# Fitting a nanobody to a Pseudomonas DUF3077 protein

The site on this Pseudomonas DUF3077 domain-containing protein poses a mixed chemical problem. An N-terminal loop and neighbouring helices present hydrophobic side chains among charged ones, so a binder must cover greasy surface without stranding charges away from water.

The target sequence: MGMFTADLPDVVRQQANKILHEIETSGSMIAAVKNSARANGFVLGLQCANLPAAHCEDLADLFDSATEKTLRALALGR

The starting nanobody: QLQLVETGGGLVKPGGSLRLSCVVSGFTKSMRYIAWVRQAPGKELEWVSDINLLVGVKYYADSVKGRFTISTDNAKNTLYLQMSSLKPEDTAVYYCARGRSRSRRDIEYWGQGTQVTVSS

The two are predicted to dock like this:
Amino acid sequence: MGMFTADLPDVVRQQANKILHEIETSGSMIAAVKNSARANGFVLGLQCANLPAAHCEDLADLFDSATEKTLRALALGR
Amino acid sequence: QLQLVETGGGLVKPGGSLRLSCVVSGFTKSMRYIAWVRQAPGKELEWVSDINLLVGVKYYADSVKGRFTISTDNAKNTLYLQMSSLKPEDTAVYYCARGRSRSRRDIEYWGQGTQVTVSS
């Protein structure tokens, strides 16, 4: 395996990208908060399904960073 | 031990293109973020682009959006930066770098750099 390939199932990767996109394109503060909550639930579900803790932490960090950036942009009027 | 080696720099005229390569060697299970950063003469480091390796999402600085493309070739353990529509202000030493998090200032490892000069 190349060093650039993460050990993440394809369906999990695809769903993570969908969630990330939904956060990044939220049209309101309420939408962004709801999309962030869905992202948190997704990560919790992966933890329950025994995805490695490092992967769960990386996904949570990715979603939290996207949420913070999106909320800041919306607060400034986009 | 992680090593990053940049190549592909050179002299190019404004409007030209270059592709930078970063060959990654050594073991790492947790390489999640890898980036291109640059330093122009007398200036501070500037983040250019990064990719989250777990998810494949790519990000670009506003100054390079639409002109630069980050990509990877897993078979060759190589990160690329395709640069087009180059401008004199793109002149810098370009570094391949690994960050601990999405923070642009949280760089743990770098290569030696490759010089890009955009000049008439």

Residues are numbered sequentially along each chain, not by an antibody scheme. Every structure and outcome here comes from computational prediction, with nothing measured in a laboratory.

Initially, binder Val24, Ile34, Leu53, Thr72 and Asn74 surround Phe4 in the target's loop, while the nanobody's second binding loop, CDR2, lies against the helices. Each variant makes replacements in the best binder so far, called the parent, and succeeds it only if the modelled interface improves.

## CDR2 and its surroundings

Changing leucine 54 to isoleucine in CDR2 weakens the modelled interaction. The leucine rests against target Ala6, Leu8, His55 and Leu59, and its backbone hydrogen-bonds to target Arg13. The variant cannot be placed confidently on the target. Since these side chains are isomers, shape probably matters here.

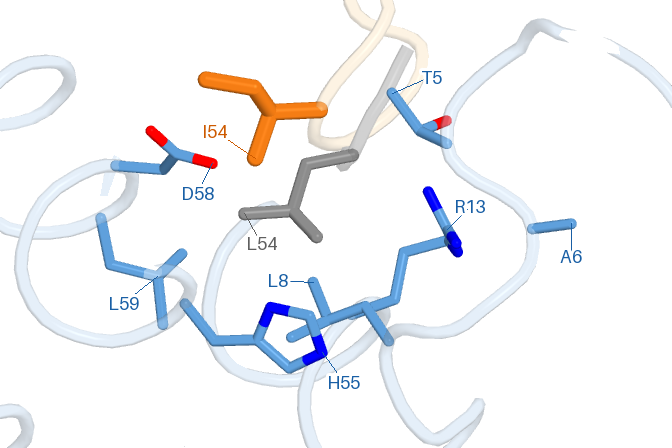
Leucine 54 to isoleucine, with the old side chain gray, the new one orange, and target residues including Leu8, His55 and Leu59 blue. Here and below, any dashes link polar atoms that lie close in one sampled model; the text counts only contacts that most of the models share.

Leucine 54 to glycine gives a poorer predicted binder, with no dependable binding geometry. Glycine removes the side chain that bridges the target's loop and helix, and may also loosen CDR2.

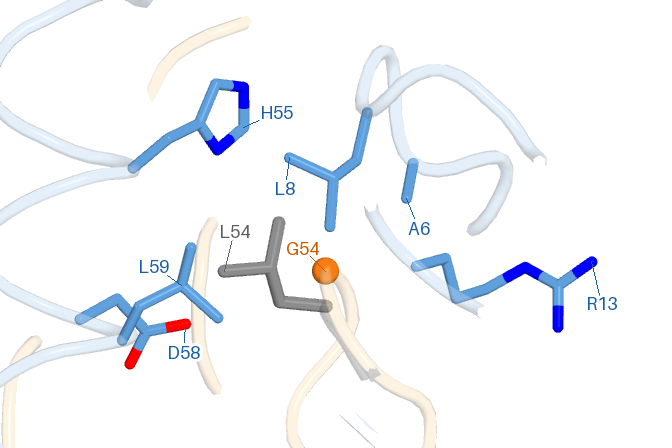
Leucine 54 to glycine, near target Ala6, Leu8 and Leu59.

With leucine 53 to methionine and valine 57 to tyrosine, both in CDR2, the modelled interface deteriorates. In the parent, the leucine touches target Phe4 and the valine touches target Leu20 and Leu62. A bulky ring or a more flexible chain might disturb this packing, but the variant's placement is uncertain and neither replacement is tested alone.

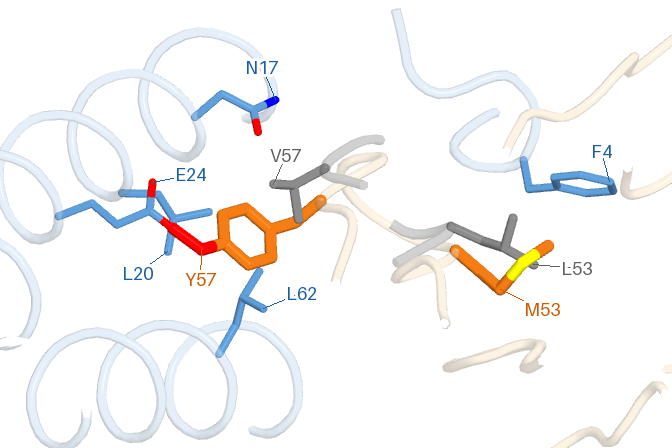
Leucine 53 to methionine and valine 57 to tyrosine, near target Phe4, Leu20 and Leu62.

Predicted affinity falls on changing leucine 54 to valine, and no reliable complex emerges. Valine, like isoleucine, branches next to the backbone. Together with glycine, these results suggest that the site needs leucine's more distant fork to reach target Leu8 and Leu59.

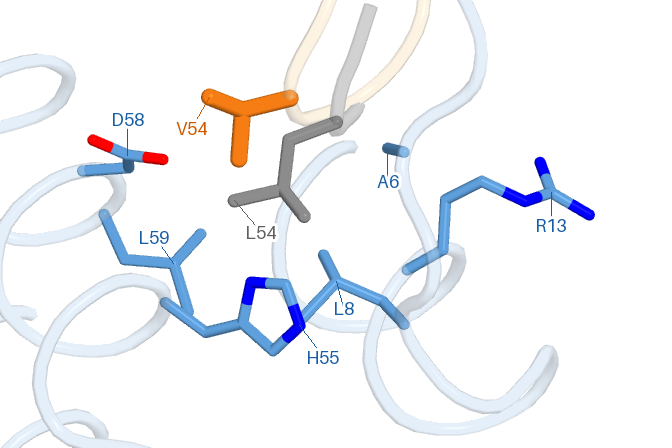
Leucine 54 to valine, near target Leu8, His55 and Leu59.

In CDR1, glycine 26 to methionine is predicted to be harmless. Either residue only grazes target Met3, so the added hydrophobic chain finds little to cover.

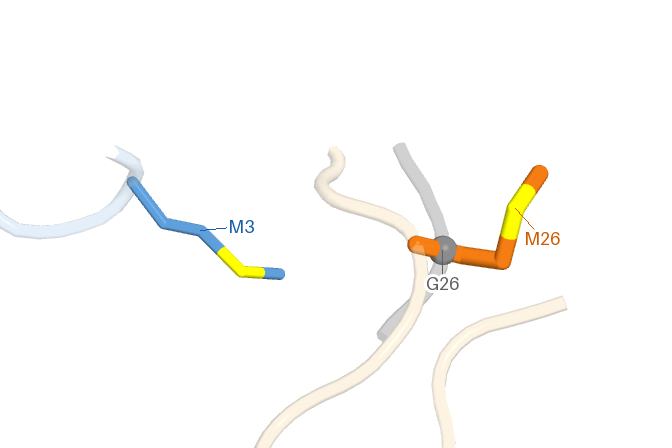
Glycine 26 to methionine, beside target Met3.

Pairing valine 55 to glutamate in CDR2 with arginine 102 to lysine in CDR3 is predicted to be harmful. The valine lies against target Leu62, its backbone bonded to target Asn17, whereas the arginine only brushes target Ser65. A carboxylate beside leucine could be costly, but without a trustworthy structure or separate variants the cause stays open.

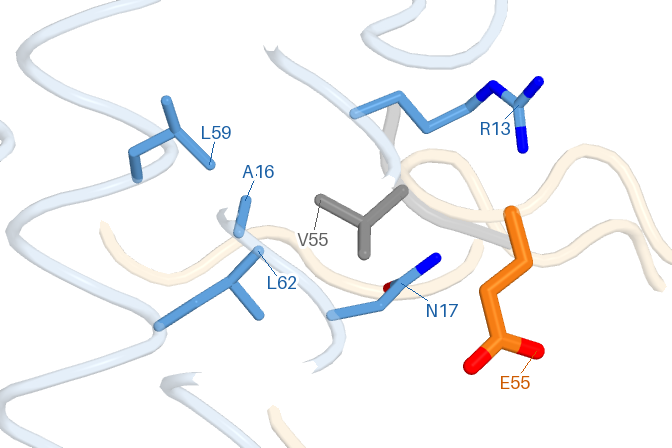
Valine 55 to glutamate, near target Arg13, Asn17 and Leu62.

## The helical face and its edges

Arginine 102 to serine strengthens the modelled interaction, and this variant becomes the parent. In place of a glancing contact with target Ser65, serine hydrogen-bonds to the backbone of target Asp58 and touches target Leu62. Binder Asn52 also reaches that leucine, and binder Asn74 gains contacts with target Gly2 and Thr5. The smaller residue may let the surfaces settle closer.

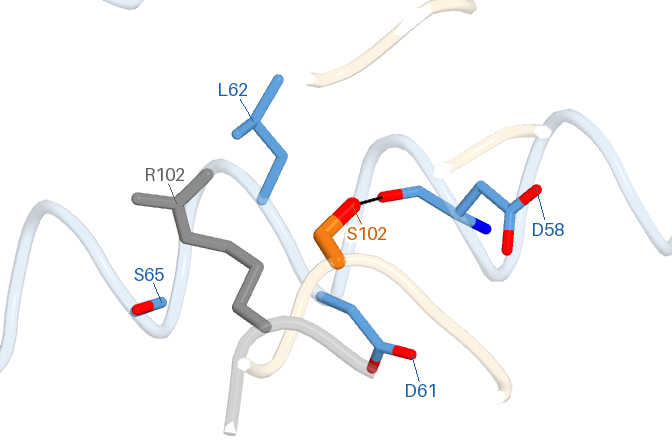
Arginine 102 to serine, near target Asp58, Leu62 and Ser65.

Methionine 31 to arginine in CDR1 leaves predicted affinity about level. A hydrogen bond between the backbones of this residue and target Met3 gives way to packing, and binder Ser30 gains a hydrogen bond to target Asp58. The exchange appears to balance out.

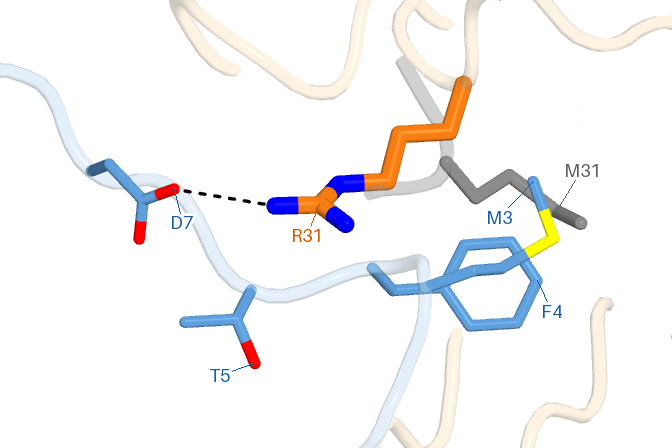
Methionine 31 to arginine, near target Met3, Phe4 and Thr5.

Changing valine 55 to isoleucine yields a better predicted binder and is carried forward. Isoleucine keeps the contact with target Leu62 and the backbone bond to target Asn17, while adding packing against target Arg13, Ala16 and Asn17. Its extra carbon probably fills space between the helices, outweighing the lost contact between binder Asn52 and target Leu62.

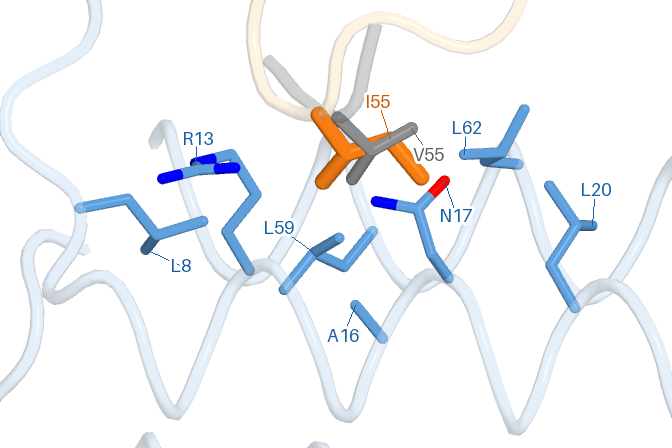
Valine 55 to isoleucine, near target Arg13, Ala16, Asn17 and Leu62.

With serine 101 to arginine in CDR3, the modelled interaction is essentially unchanged. Serine scarcely reaches target Asp61, while arginine forms salt bridges with target Glu57 and Asp61. Exposed ion pairs often gain little in competition with water, and packing on target Ala6 and Thr5 is lost elsewhere.

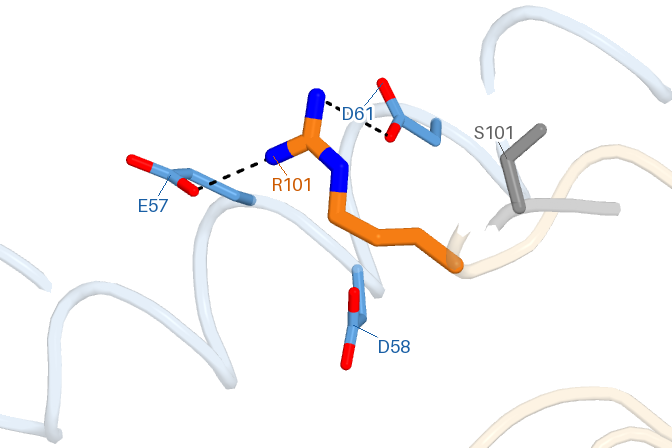
Serine 101 to arginine, near target Glu57 and Asp61.

## Between the target's loop and helices

Together, methionine 31 to leucine and tyrosine 33 to phenylalanine in CDR1 are predicted to be harmless. The methionine, which in this parent only skims target Met3, gives way to a leucine against target Phe4. Neither ring at binder position 33 makes steady contact with the target.

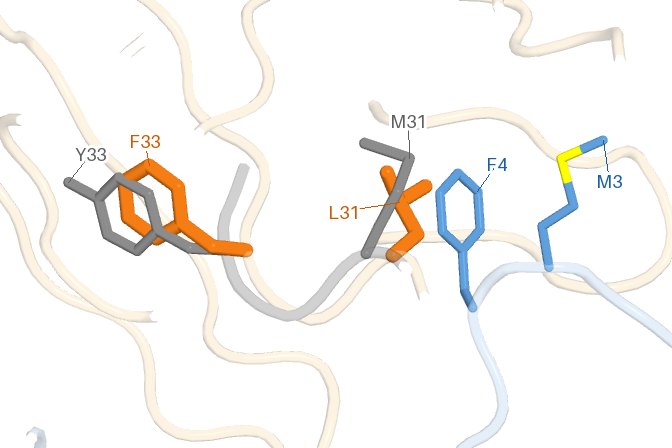
Methionine 31 to leucine and tyrosine 33 to phenylalanine, with target Met3 and Phe4.

Methionine 31 to leucine alone also leaves predicted affinity much the same. Leucine again meets target Phe4, while binder Leu54 loses target Ala6. Comparison with the preceding variant suggests that the hydroxyl of binder Tyr33 matters little here.

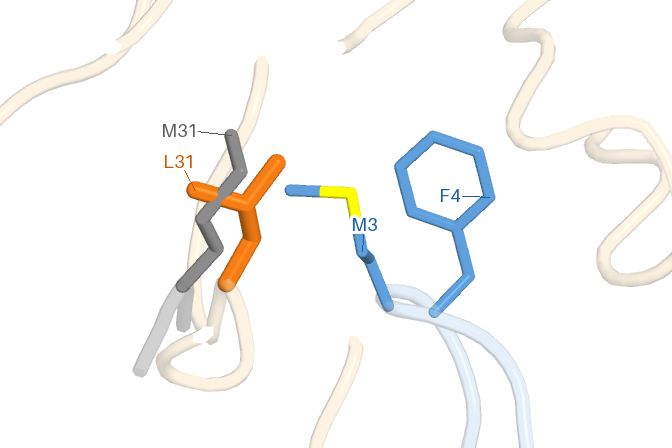
Methionine 31 to leucine, beside target Met3 and Phe4.

Asparagine 52 to lysine in CDR2, combined with serine 101 to asparagine, makes a comparable predicted binder. Lysine trades a hydrogen bond to target Asp58 for packing on target Leu62, and binder position 101 still hardly meets target Asp61. Elsewhere, contacts gained with target Met3 and Phe4 may offset others lost with target Thr5, Ala6 and Leu62.

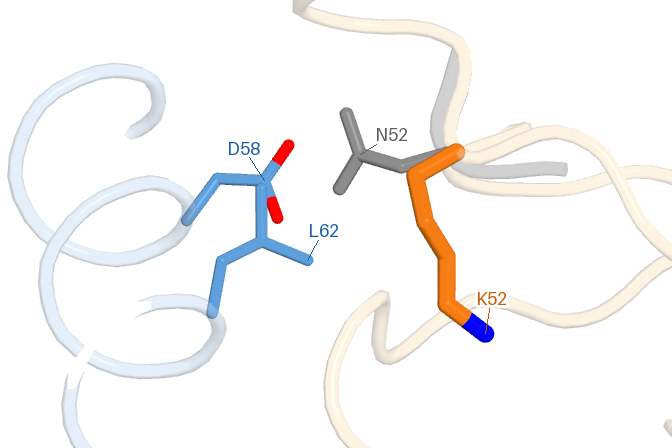
Asparagine 52 to lysine, near target Asp58 and Leu62.

After arginine 32 to threonine in CDR1, the modelled interface holds steady. The arginine's initial salt bridge to target Asp58 is only a packing contact in this parent. Threonine preserves that contact and adds a hydrogen bond, and binder Ile34 regains target Phe4. The positive charge seems dispensable.

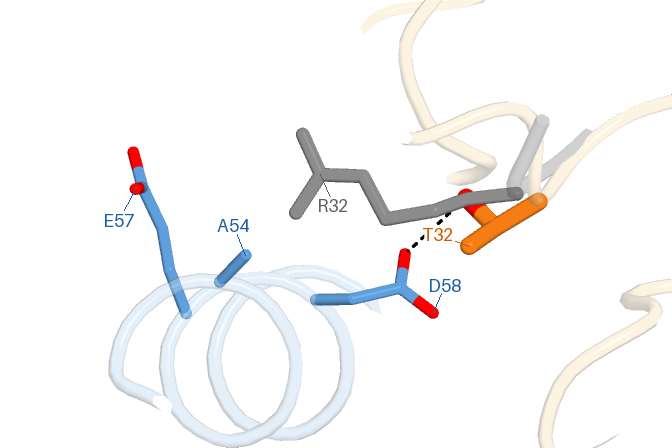
Arginine 32 to threonine, near target Ala54, Glu57 and Asp58.

When tyrosine 59 to valine in CDR2 accompanies serine 102 to lysine, predicted affinity falls sharply, and no convincing placement is found. The tyrosine both hydrogen-bonds to and leans on target Glu24; valine lacks its reach and hydroxyl. Lysine restores a long cation where serine now lightly touches target Leu62. Either replacement, or both, could be responsible.

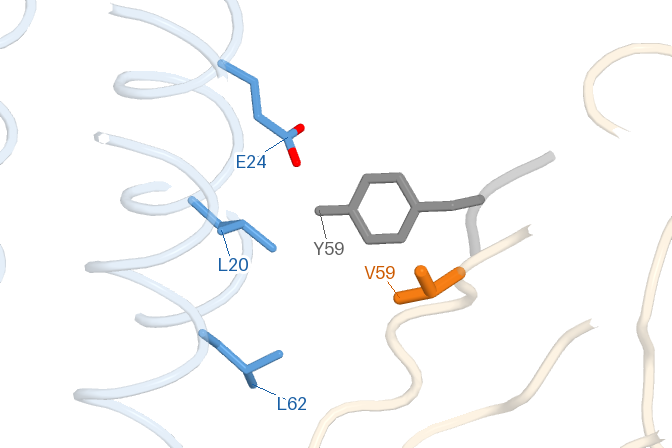
Tyrosine 59 to valine, near target Leu20, Glu24 and Leu62.

With arginine 32 to glycine and tyrosine 33 to phenylalanine, the modelled interface improves, and both enter the parent. Glycine gives up most of the contact with target Asp58, and the ring still has no steady partner. Binder Met31 and Ile34 gain target Ala6 and Phe4 respectively, while binder Leu54 loses target Ala6 and Asp58. CDR1 may be rearranging, but these contacts do not clearly explain the gain or assign it to either replacement.

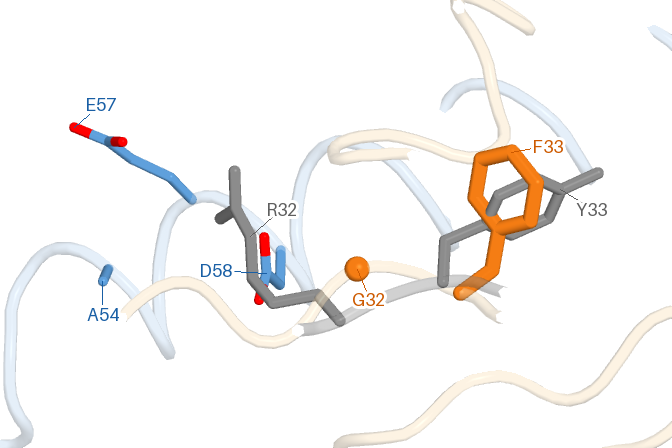
Arginine 32 to glycine and tyrosine 33 to phenylalanine, with target Ala54, Glu57 and Asp58.

Methionine 31 to valine together with leucine 53 to proline is predicted to be helpful, and the pair is kept. Binder position 31 shifts from target Ala6 to Asp58, while proline retains target Phe4 and adds Met3. Binder Thr28 now touches target Met3, and binder Ser30 hydrogen-bonds to the target backbone at Met3 and Thr5, although binder Asn74 and Asn77 lose some packing. Both new residues restrict backbone motion, so they may steady a cradle for the target's loop.

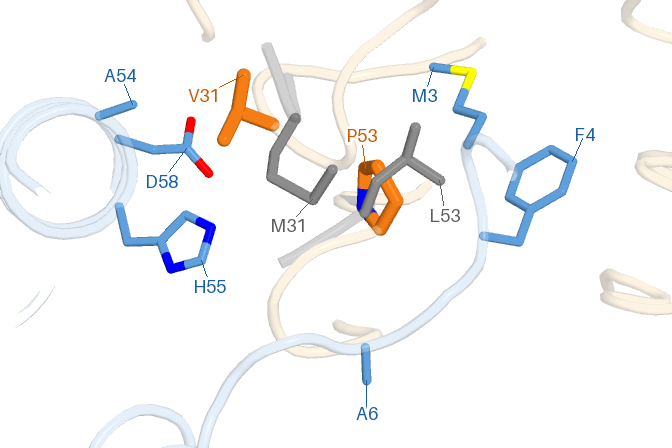
Methionine 31 to valine and leucine 53 to proline, near target Met3, Phe4 and Asp58.

On changing isoleucine 55 to leucine, the modelled interaction gets weaker. Leucine keeps all of isoleucine's partners and adds target Leu59. Farther away, binder Pro53 and Arg98 lose target Met3, while binder Asn74 and Asn77 recover loop contacts. The different branching may shift how the nanobody sits, though the local contacts alone do not explain the decline.

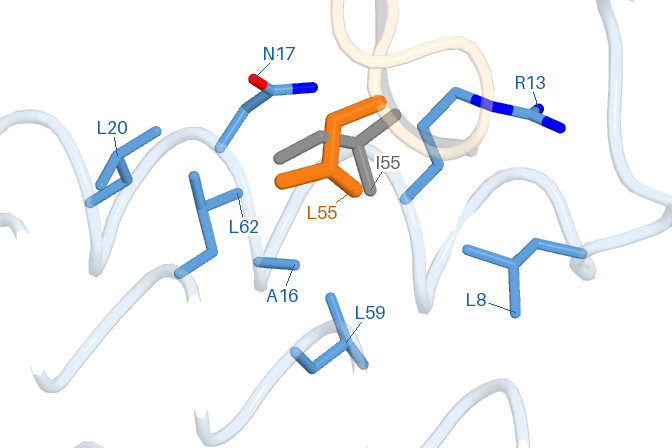
Isoleucine 55 to leucine, near target Ala16, Asn17, Leu59 and Leu62.

## The whole interface

The best design carries Val31, Gly32, Phe33, Pro53, Ile55 and Ser102. It is a far better predicted binder than the starting nanobody, although confidence in its modelled interface is moderate.

Its sequence: QLQLVETGGGLVKPGGSLRLSCVVSGFTKSVGFIAWVRQAPGKELEWVSDINPLIGVKYYADSVKGRFTISTDNAKNTLYLQMSSLKPEDTAVYYCARGRSSSRRDIEYWGQGTQVTVSS

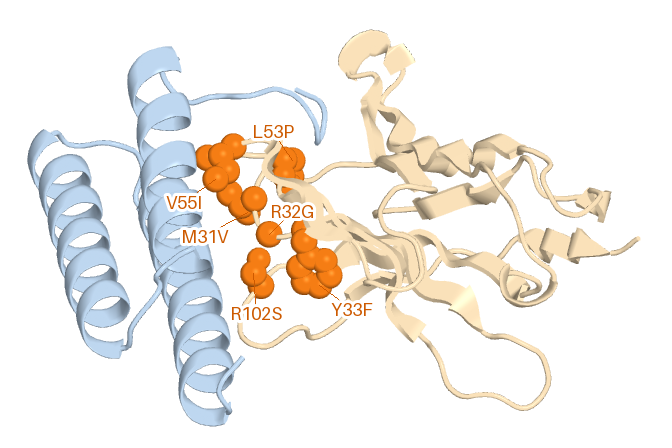
The final complex, with the target pale blue, the binder pale orange, and side chains that differ from the start as orange spheres.

The predictions favor precisely shaped hydrophobic residues in CDR2: leucine at 54, against target Leu8, His55 and Leu59, and isoleucine at 55, between target Ala16 and Leu62. Binder Val24, Ile34, Pro53, Thr72 and Asn74 enclose target Phe4, while binder Ser30, Asn74 and Asn77 hydrogen-bond to that loop's backbone.

Near the acidic helix, they favor compact, uncharged binder residues: serine at 102 and, as members of paired replacements, valine at 31 and glycine at 32. Neutral groups supply the hydrogen bonds, with binder Asn52 meeting target Asp58 and the CDR3 serines meeting target Asp61. Added positive charge brings no clear predicted gain.

The predictions argue against shrinking or rebranching binder Leu54 and against leucine at 55. More tentatively, because the evidence comes from paired replacements, they favor keeping binder Val57 against target Leu20 and binder Tyr59 against target Glu24, and avoiding glutamate at 55 or lysine at 102.